# Recognizing the edge strand of ferrous iron transport protein A

The surface covered by this binder is built around an exposed β-strand of ferrous iron transport protein A, from Alphaproteobacteria. On one side of the strand, helices form a hydrophobic patch; on the other lies a sheet face bearing arginines. The binder is a 90-residue miniprotein with three strands and two helices.

Target sequence: MMNRRHSADKALPLALAGEGEHVRIHGLKGGKGLTRRLMDLGLALGSEVRIIQRRPGGAMIVARGNLRVALGAGMAQKVMVTISPPEKPRDDEMLANGAAA

Starting binder: EEEEEEVEVLVVGELEAPPEVAREIRRRALARLRRRALGRLEFEEFPDDGPGRPTVFMEVSGFRSEREADRFLTALDRFAEELVREARRR

The predicted pose of the binder on its target:
């Protein structure tokens, strides 16, 4: 992962994530009602999604399995994410009890 | 990979439009969803997020491929641009 001004575990708005990146939903800048509704729709905190496309104007399309989620620009600013590896670490990590997280 | 052939689309966004335009958007979107039989369209306000700006939730399932779902999203995007242009003329 690129190490820039922030560590990889630092949250950023989904609108700032790049195409092709895998991100983990860290939080939502909305109230509990919106958060619960998104959880019911498959965008729970801790879920991993992949950025499929960034559209002009700031809308985002992400994927989680067979679910495509198109988030409007305002919503993409409200969804906070962390950058995560493209897939789980697979190495034979006998030592990797915590690293799998 | 039978389950990967069936694709579902979820659209979440805030609707900024005069009430008459919002009603038309809802009507036209519902007409499109009826043709798919598995679509859902809801407008919901969340008091903790501020007044006067409902969040639109649209769920559509039954797409047979990612390409079909992407075409739907592209058409929806053009539809939304049209409605914004209409609102600006008024």
């Amino acid at each position: 992962m690129m190490n820039r001004r922030h560590s990889a575990d630092k949250a950023l708005p989904l609108a700032l994530a790049g195409e092709g990146e895998h991100v983990r939903i860290h939080g939502l800048k909305g109230g509990k009602g919106l958060t619960r509704r998104l959880m019911d729709l498959g965008l729970a905190l801790g879920s991993e999604v992949r950025i499929i496309q960034r559209r002009p104007g700031g809308a985002m399309i992400v994927a989680r399995g067979n679910l495509r989620v198109a988030l409007g620009a305002g919503m993409a600013q409200k969804v906070m994410v962390t950058i995560s590896p493209p897939e789980k670490p697979r190495d034979d990590e006998m030592l990797a009890n915590g690293a799998a997280a | 990979e039978e389950e990967e052939e069936e694709v579902e689309v979820l659209v979440v966004g805030e609707l900024e439009a005069p009430p008459e335009v919002a009603r038309e958007i809802r009507r036209r979107a519902l007409a499109r969803l009826r043709r798919r039989a598995l679509g859902r369209l809801e407008f919901e306000e969340f008091p903790d997020d501020g007044p006067g700006r409902p969040t639109v939730f649209m769920e559509v399932s039954g797409f047979r491929s990612e390409r079909e779902a992407d075409r739907f999203l592209t058409a929806l995007d053009r539809f939304a641009e049209e409605l914004v242009r209409e609102a600006r003329r008024r």

Every structure and binding effect described here is computed, not measured.

At the outset, the binder's first strand pairs with the target's backbone from N66 to G72. Binder L10, V12 and F57 cover the patch around target L38 and L41, while acidic side chains meet target R37, R55, R68 and K78. All changes are to the binder, and each mutant is made from and compared with the template, the best design so far.

## 1. D49S

With D49S, the binder may well bind far less avidly, the prediction suggests. The loop aspartate hydrogen-bonds to the backbone of target G31. Serine is shorter and uncharged and may fail to hold that bond, although the mutant yields no reliable complex in which to check.

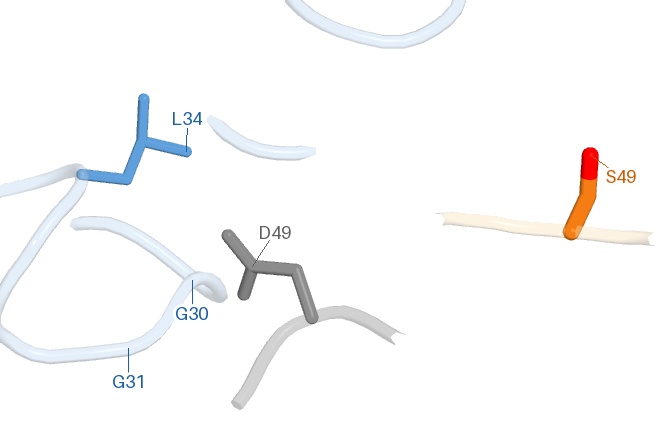
D49S laid onto the earlier pose near target G30, G31 and L34, with the old side chain gray, the new one orange and target residues blue. Dashes in these pictures mark polar contacts in a single prediction; only those that persist from model to model count as bonds in the text.

## 2. E66V

Incorporating E66V is predicted to reduce affinity. In the second helix, glutamate forms a salt bridge with target R68, whereas valine only rests against R68 and I61. New bridges to target R37 and R55 appear elsewhere, but binder E8 loses its backbone bond to target N66. Nonpolar contact seems a poor substitute for a polar partner to the arginine.

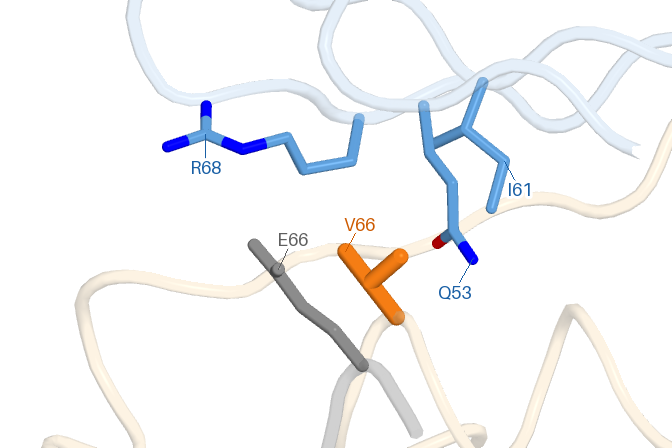
E66V near target Q53, I61 and R68, with the old binder laid onto the new pose.

## 3. L10I

Assessed by computation, L10I underperforms the template. The leucine lies against target L41 and V69 while its backbone pairs with R68 and A70. Isoleucine branches closer to the backbone and may fit differently, but its binding mode is too uncertain to tell.

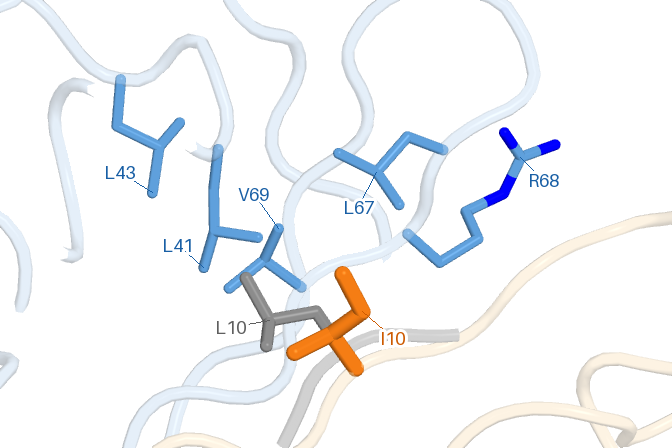
L10I near target L41, L43 and V69.

## 4. L10E, V11I, L30R, T55V

L10E, V11I, L30R and T55V likely make a far looser binder in the model, with no dependable pose. Originally, binder V11 leans on target A70, T55 grazes L34 and M75, and L30 has no lasting contact. Placing a charge against target L41 and V69 at position 10 is a plausible cost, though it cannot be separated from the other changes.

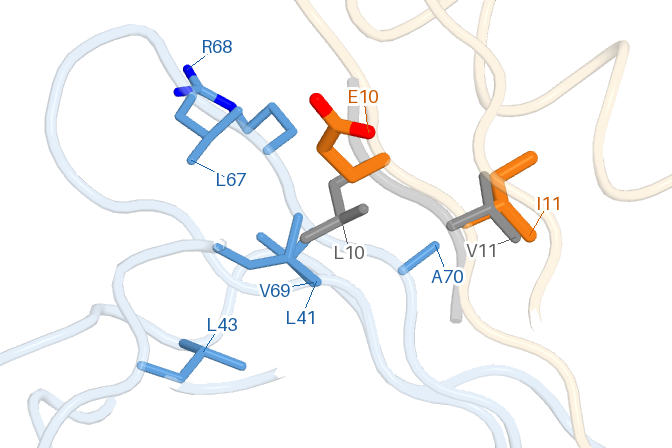
L10E and V11I near target L41, V69 and A70.

## 5. D70A

With D70A, predicted binding is much less avid. This aspartate in the second helix forms a salt bridge with target R68, which alanine cannot do. The complex becomes uncertain, suggesting that the bridge matters in this template.

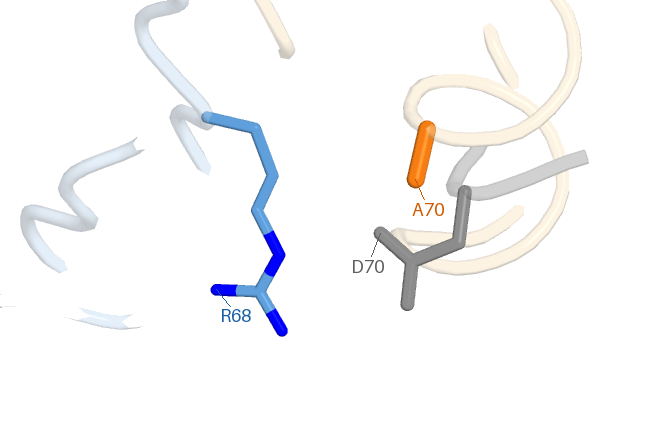
D70A laid onto the earlier pose beside target R68.

## 6. V7L, F46H, E66G, D77E

Incorporating V7L, F46H, E66G and D77E is expected to reduce affinity sharply. Binder V7 is peripheral, but F46 covers target G33 and L34, E66 pairs with R68, and D77 with R55. Histidine makes a more polar cover, and glycine both removes a charge and tends to weaken helices. Without a credible complex, the causes remain entangled.

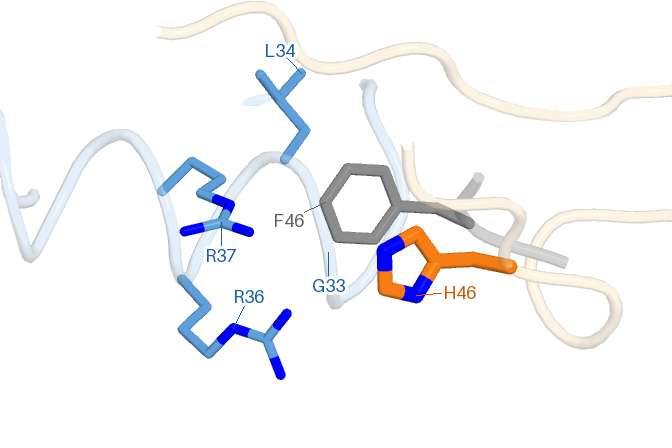
F46H near target G33, L34 and R37.

## 7. V12A, E14L, E59F, D77E

Assessed together, V12A, E14L, E59F and D77E underperform the template in prediction. Binder A12 keeps its backbone bonds but gives up valine's contacts with target L38, L71 and M75. Binder L14 trades a salt bridge to target K78 for packing on G74, M75 and K78, and E16 takes over the bridge. Binder F59 settles on target L41, and E77 still pairs with R55. The added packing may not repay the losses, which include binder L10's contact with target L41.

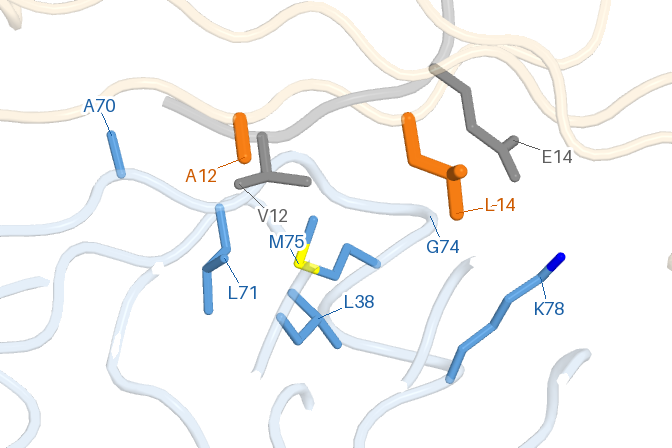
V12A and E14L near target L38, L71, M75 and K78.

## 8. D48R

D48R likely loosens modelled binding a great deal. The loop aspartate sits against target G31. Arginine brings bulk and positive charge near target K32, so repulsion is a reasonable guess, though the mutant cannot be placed with confidence.

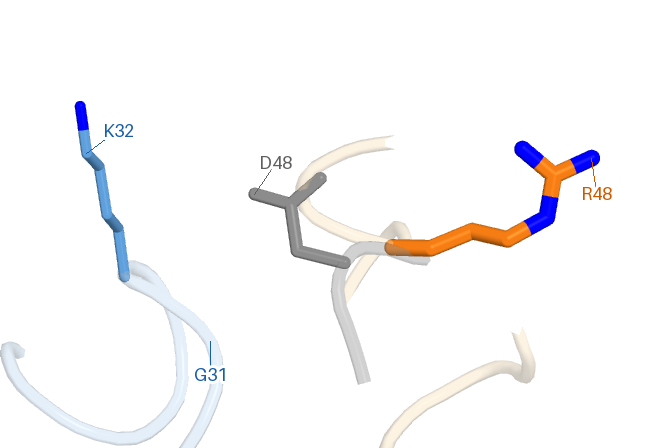
D48R near target G31 and K32.

## 9. E8Q, L10Y, F46Y, D77A

With E8Q, L10Y, F46Y and D77A, the binder may well bind less avidly, by computation. Binder E8 pairs through its backbone, which glutamine could also do. The tyrosines add hydroxyl groups where the template covers target L41 and L34, and alanine removes the bridge to R55. The geometry is unresolved, and no single change can be blamed.

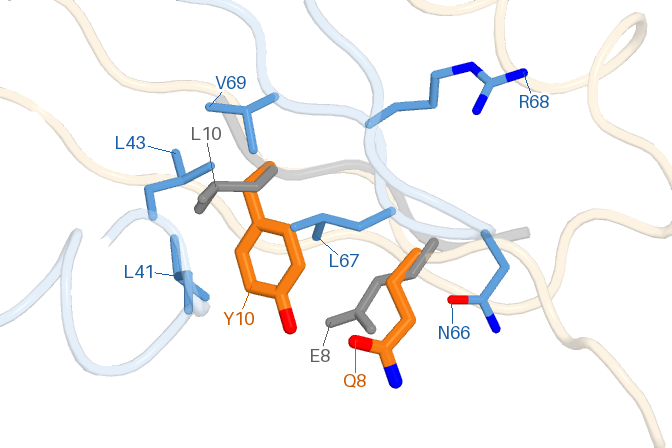
L10Y and E8Q near target L41, N66, L67 and V69.

## 10. V12M

Incorporating V12M is predicted to cut affinity steeply. Valine suits a β-strand and fits against target L38, L71 and M75. The longer, more flexible methionine may crowd that site, but no trustworthy structure shows it.

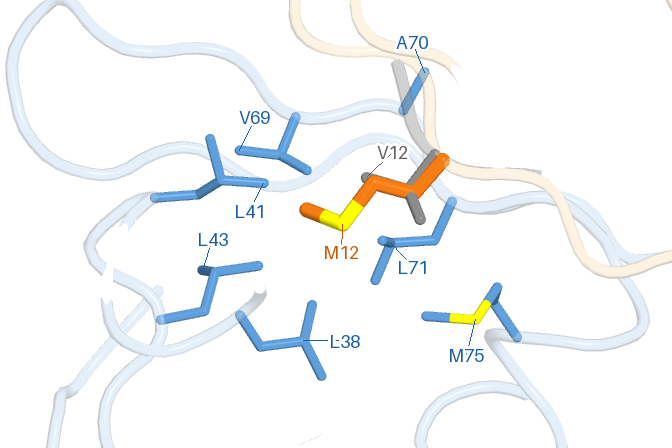
V12M near target L38, L71 and M75.

## 11. L10T, V12A, D70A, D77E

Assessed as a set, L10T, V12A, D70A and D77E are predicted to outperform the template, and this mutant becomes the new one. Binder T10 and A12 preserve the strand pairing with smaller side chains, touching target L41 and M75 respectively. Binder A70 leaves target R68 to lie against R55, while E77 exchanges the R55 bridge for a hydrogen bond to the backbone of target A73. Binder V7 and V9 now meet target R68.

Smaller side chains may let the strands seat better, but no change can claim the gain. D70A was very costly alone, so its effect evidently depends on context.

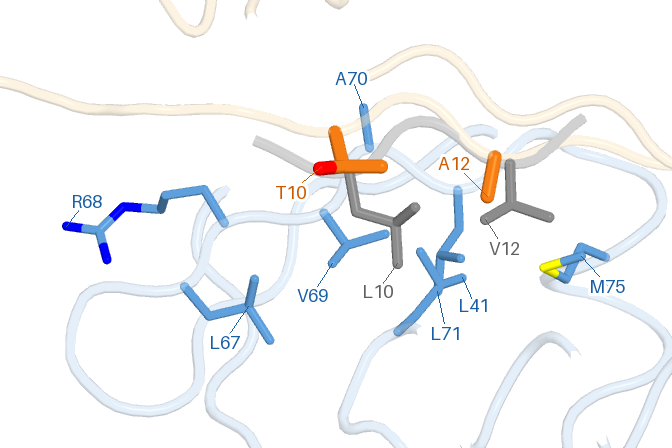
V12A and L10T near target L41, V69, L71 and M75.

## 12. E5T, G13N, E44W, E66Q

E5T, G13N, E44W and E66Q likely leave predicted binding neither tighter nor looser, and the template stays. Positions 5 and 13 contribute little contact either way. Tryptophan packs on target R37 and glutamine hydrogen-bonds to R68, each replacing a salt bridge. Both arginines remain engaged, which may explain the tolerance, although opposing effects could also cancel.

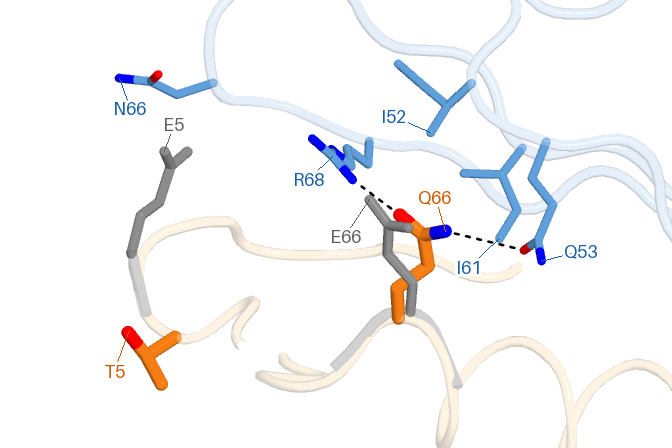
E66Q and E5T near target I61, N66 and R68.

## 13. V7E, T10D, E14L, E59F

With V7E, T10D, E14L and E59F, the binder is expected to bind less avidly. Its strand slides by two residues, so that D10 pairs with target N66 and R68. Binder L14 leaves the K78 bridge to pack on target L38, L71 and M75. Binder E7 loses valine's contact with target R68, and F59 keeps L41 but gives up the R37 bridge. Binder F57 also leaves target L34 and M75. These losses may outweigh the leucine's new packing.

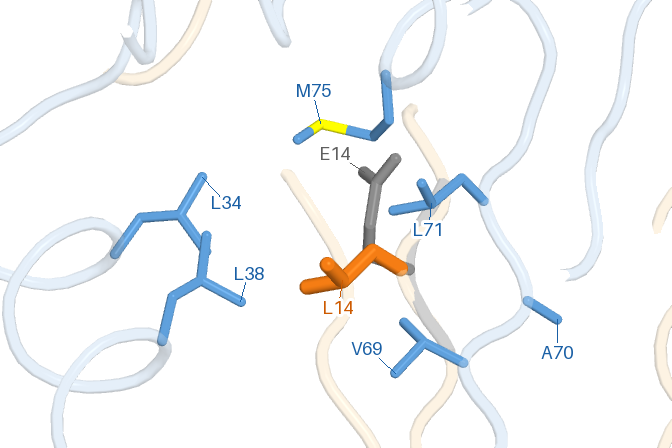
E14L near target L38, L71 and M75, with the old binder laid onto the new pose.

## 14. V7A, E14V, D48E, E59Q

Incorporating V7A, E14V, D48E and E59Q is predicted to boost affinity, and all four pass into the template. The strand again slides by two: binder T10 pairs with target N66 and R68, A12 with R68 and A70, and V14 with A70 and G72. In place of glutamate's bridge to target K78, V14 packs on L71 and M75, much as V12 did at the start.

Binder A7 withdraws from target R68, Q59 keeps L41 without the R37 salt bridge, and position 48 has no persistent contact before or after. Mutant 13 slid similarly, so the slide alone cannot explain the gain. A compact valine and a polar residue near target R37 may suit this alignment better.

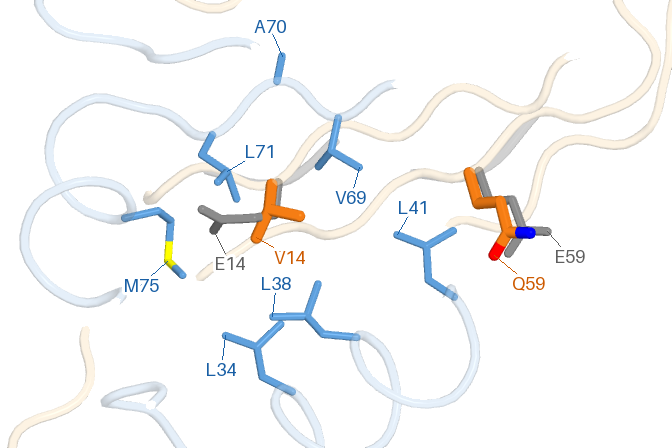
E14V and E59Q near target L41, L71 and M75, with the old binder laid onto the new pose.

## 15. T10H, E16D, F57M, A70S

Assessed in the model, T10H, E16D, F57M and A70S fall far short of the template. Binder H10 lands on target L41 instead of L67, restoring the earlier strand alignment. Binder D16 keeps the bridge to target K78, M57 touches L34 instead of L38, and S70 gains a hydrogen bond to R55. Binder E42 loses its bridge to target R37. The slippage and the missing aromatic ring may both contribute.

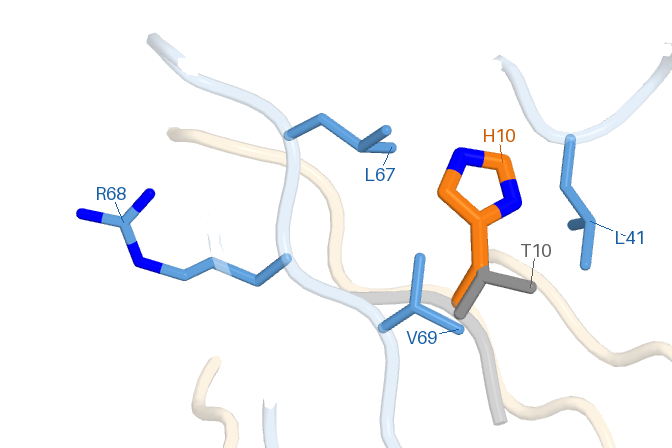
T10H near target L41, L67 and V69, with the old binder laid onto the new pose.

## 16. F43V, E45M, F57Y, F63V

F43V, E45M, F57Y and F63V likely make a looser binder, as modelled. Only position 57 steadily touches the target: phenylalanine covers R37, L38 and L41, whereas tyrosine lies on L34, R37 and M75. The pose shifts, and binder T10 displaces A12 at target L41. The hydroxyl may suit the patch poorly, or shrinking the other phenylalanines may disturb the binder's fold.

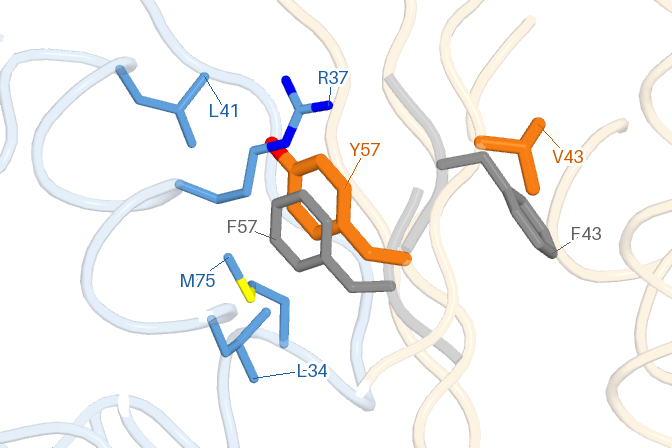
F57Y and F43V with target L34, R37, L41 and M75, the old binder laid onto the new pose.

## 17. E81S

With E81S, the binder may well bind more avidly, according to the prediction, and the change joins the template. The glutamate in the second helix only brushes target G57, and serine makes no lasting contact. The contacts do not explain this gain.

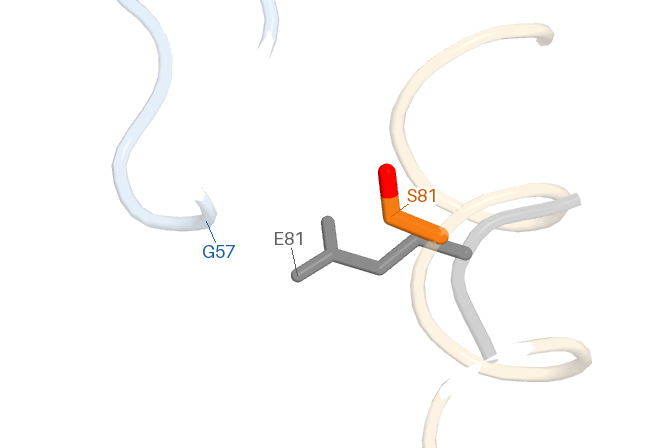
E81S near target G57.

## 18. E66V

Incorporating E66V into this template is also predicted to reduce affinity. Valine touches target I61 but forfeits the bridge to R68, and the strand slips back, returning binder T10 to target L41. As in mutant 2, the arginine appears to need a polar partner here.

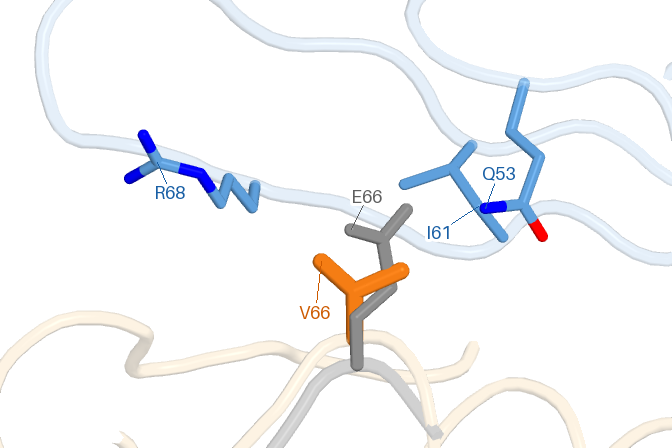
E66V near target Q53, I61 and R68, with the old binder laid onto the new pose.

## What the target wants from a binder

The best design is mutant 17, which carries V7A, L10T, V12A, E14V, D48E, E59Q, D70A, D77E and E81S. It is predicted to bind far better than the starting design, with a confidently modelled interface.

Final binder: EEEEEEAEVTVAGVLEAPPEVAREIRRRALARLRRRALGRLEFEEFPEDGPGRPTVFMQVSGFRSEREAARFLTALERFASELVREARRR

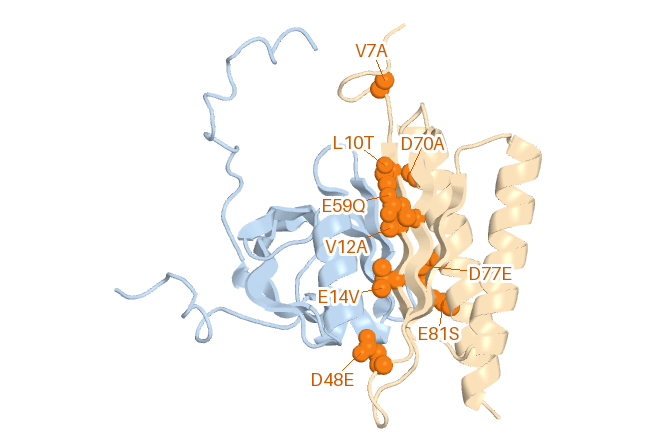
The final complex, with the target pale blue, the binder pale orange and side chains that differ from the start as orange spheres.

The predictions favor a strand that pairs with the target's backbone from N66 to G72 and carries compact side chains: binder T10 by target L67, A12 against L41 and V69, and V14 against L71 and M75. Phenylalanines at binder 46 and 57 cover the helical patch, including target L34, L38 and L41, while binder L73 lies across the target's strand.

Around this core, they favor acidic or hydrogen-bonding partners for the target's positive charges: binder E42, E44 and Q59 for R37, E66 for R68, E77 for R55, and E16 for K78.

The single changes argue against valine at binder 66, arginine at 48, serine at 49, and a long side chain facing target L71 and M75, though most were tested only in the starting design. Bulky residues at binder 10 and replacements for F46 or F57 also fare poorly, mostly in combinations that leave their share uncertain. Since the strand can slide, each side chain is best chosen for the target site it occupies in the predicted complex.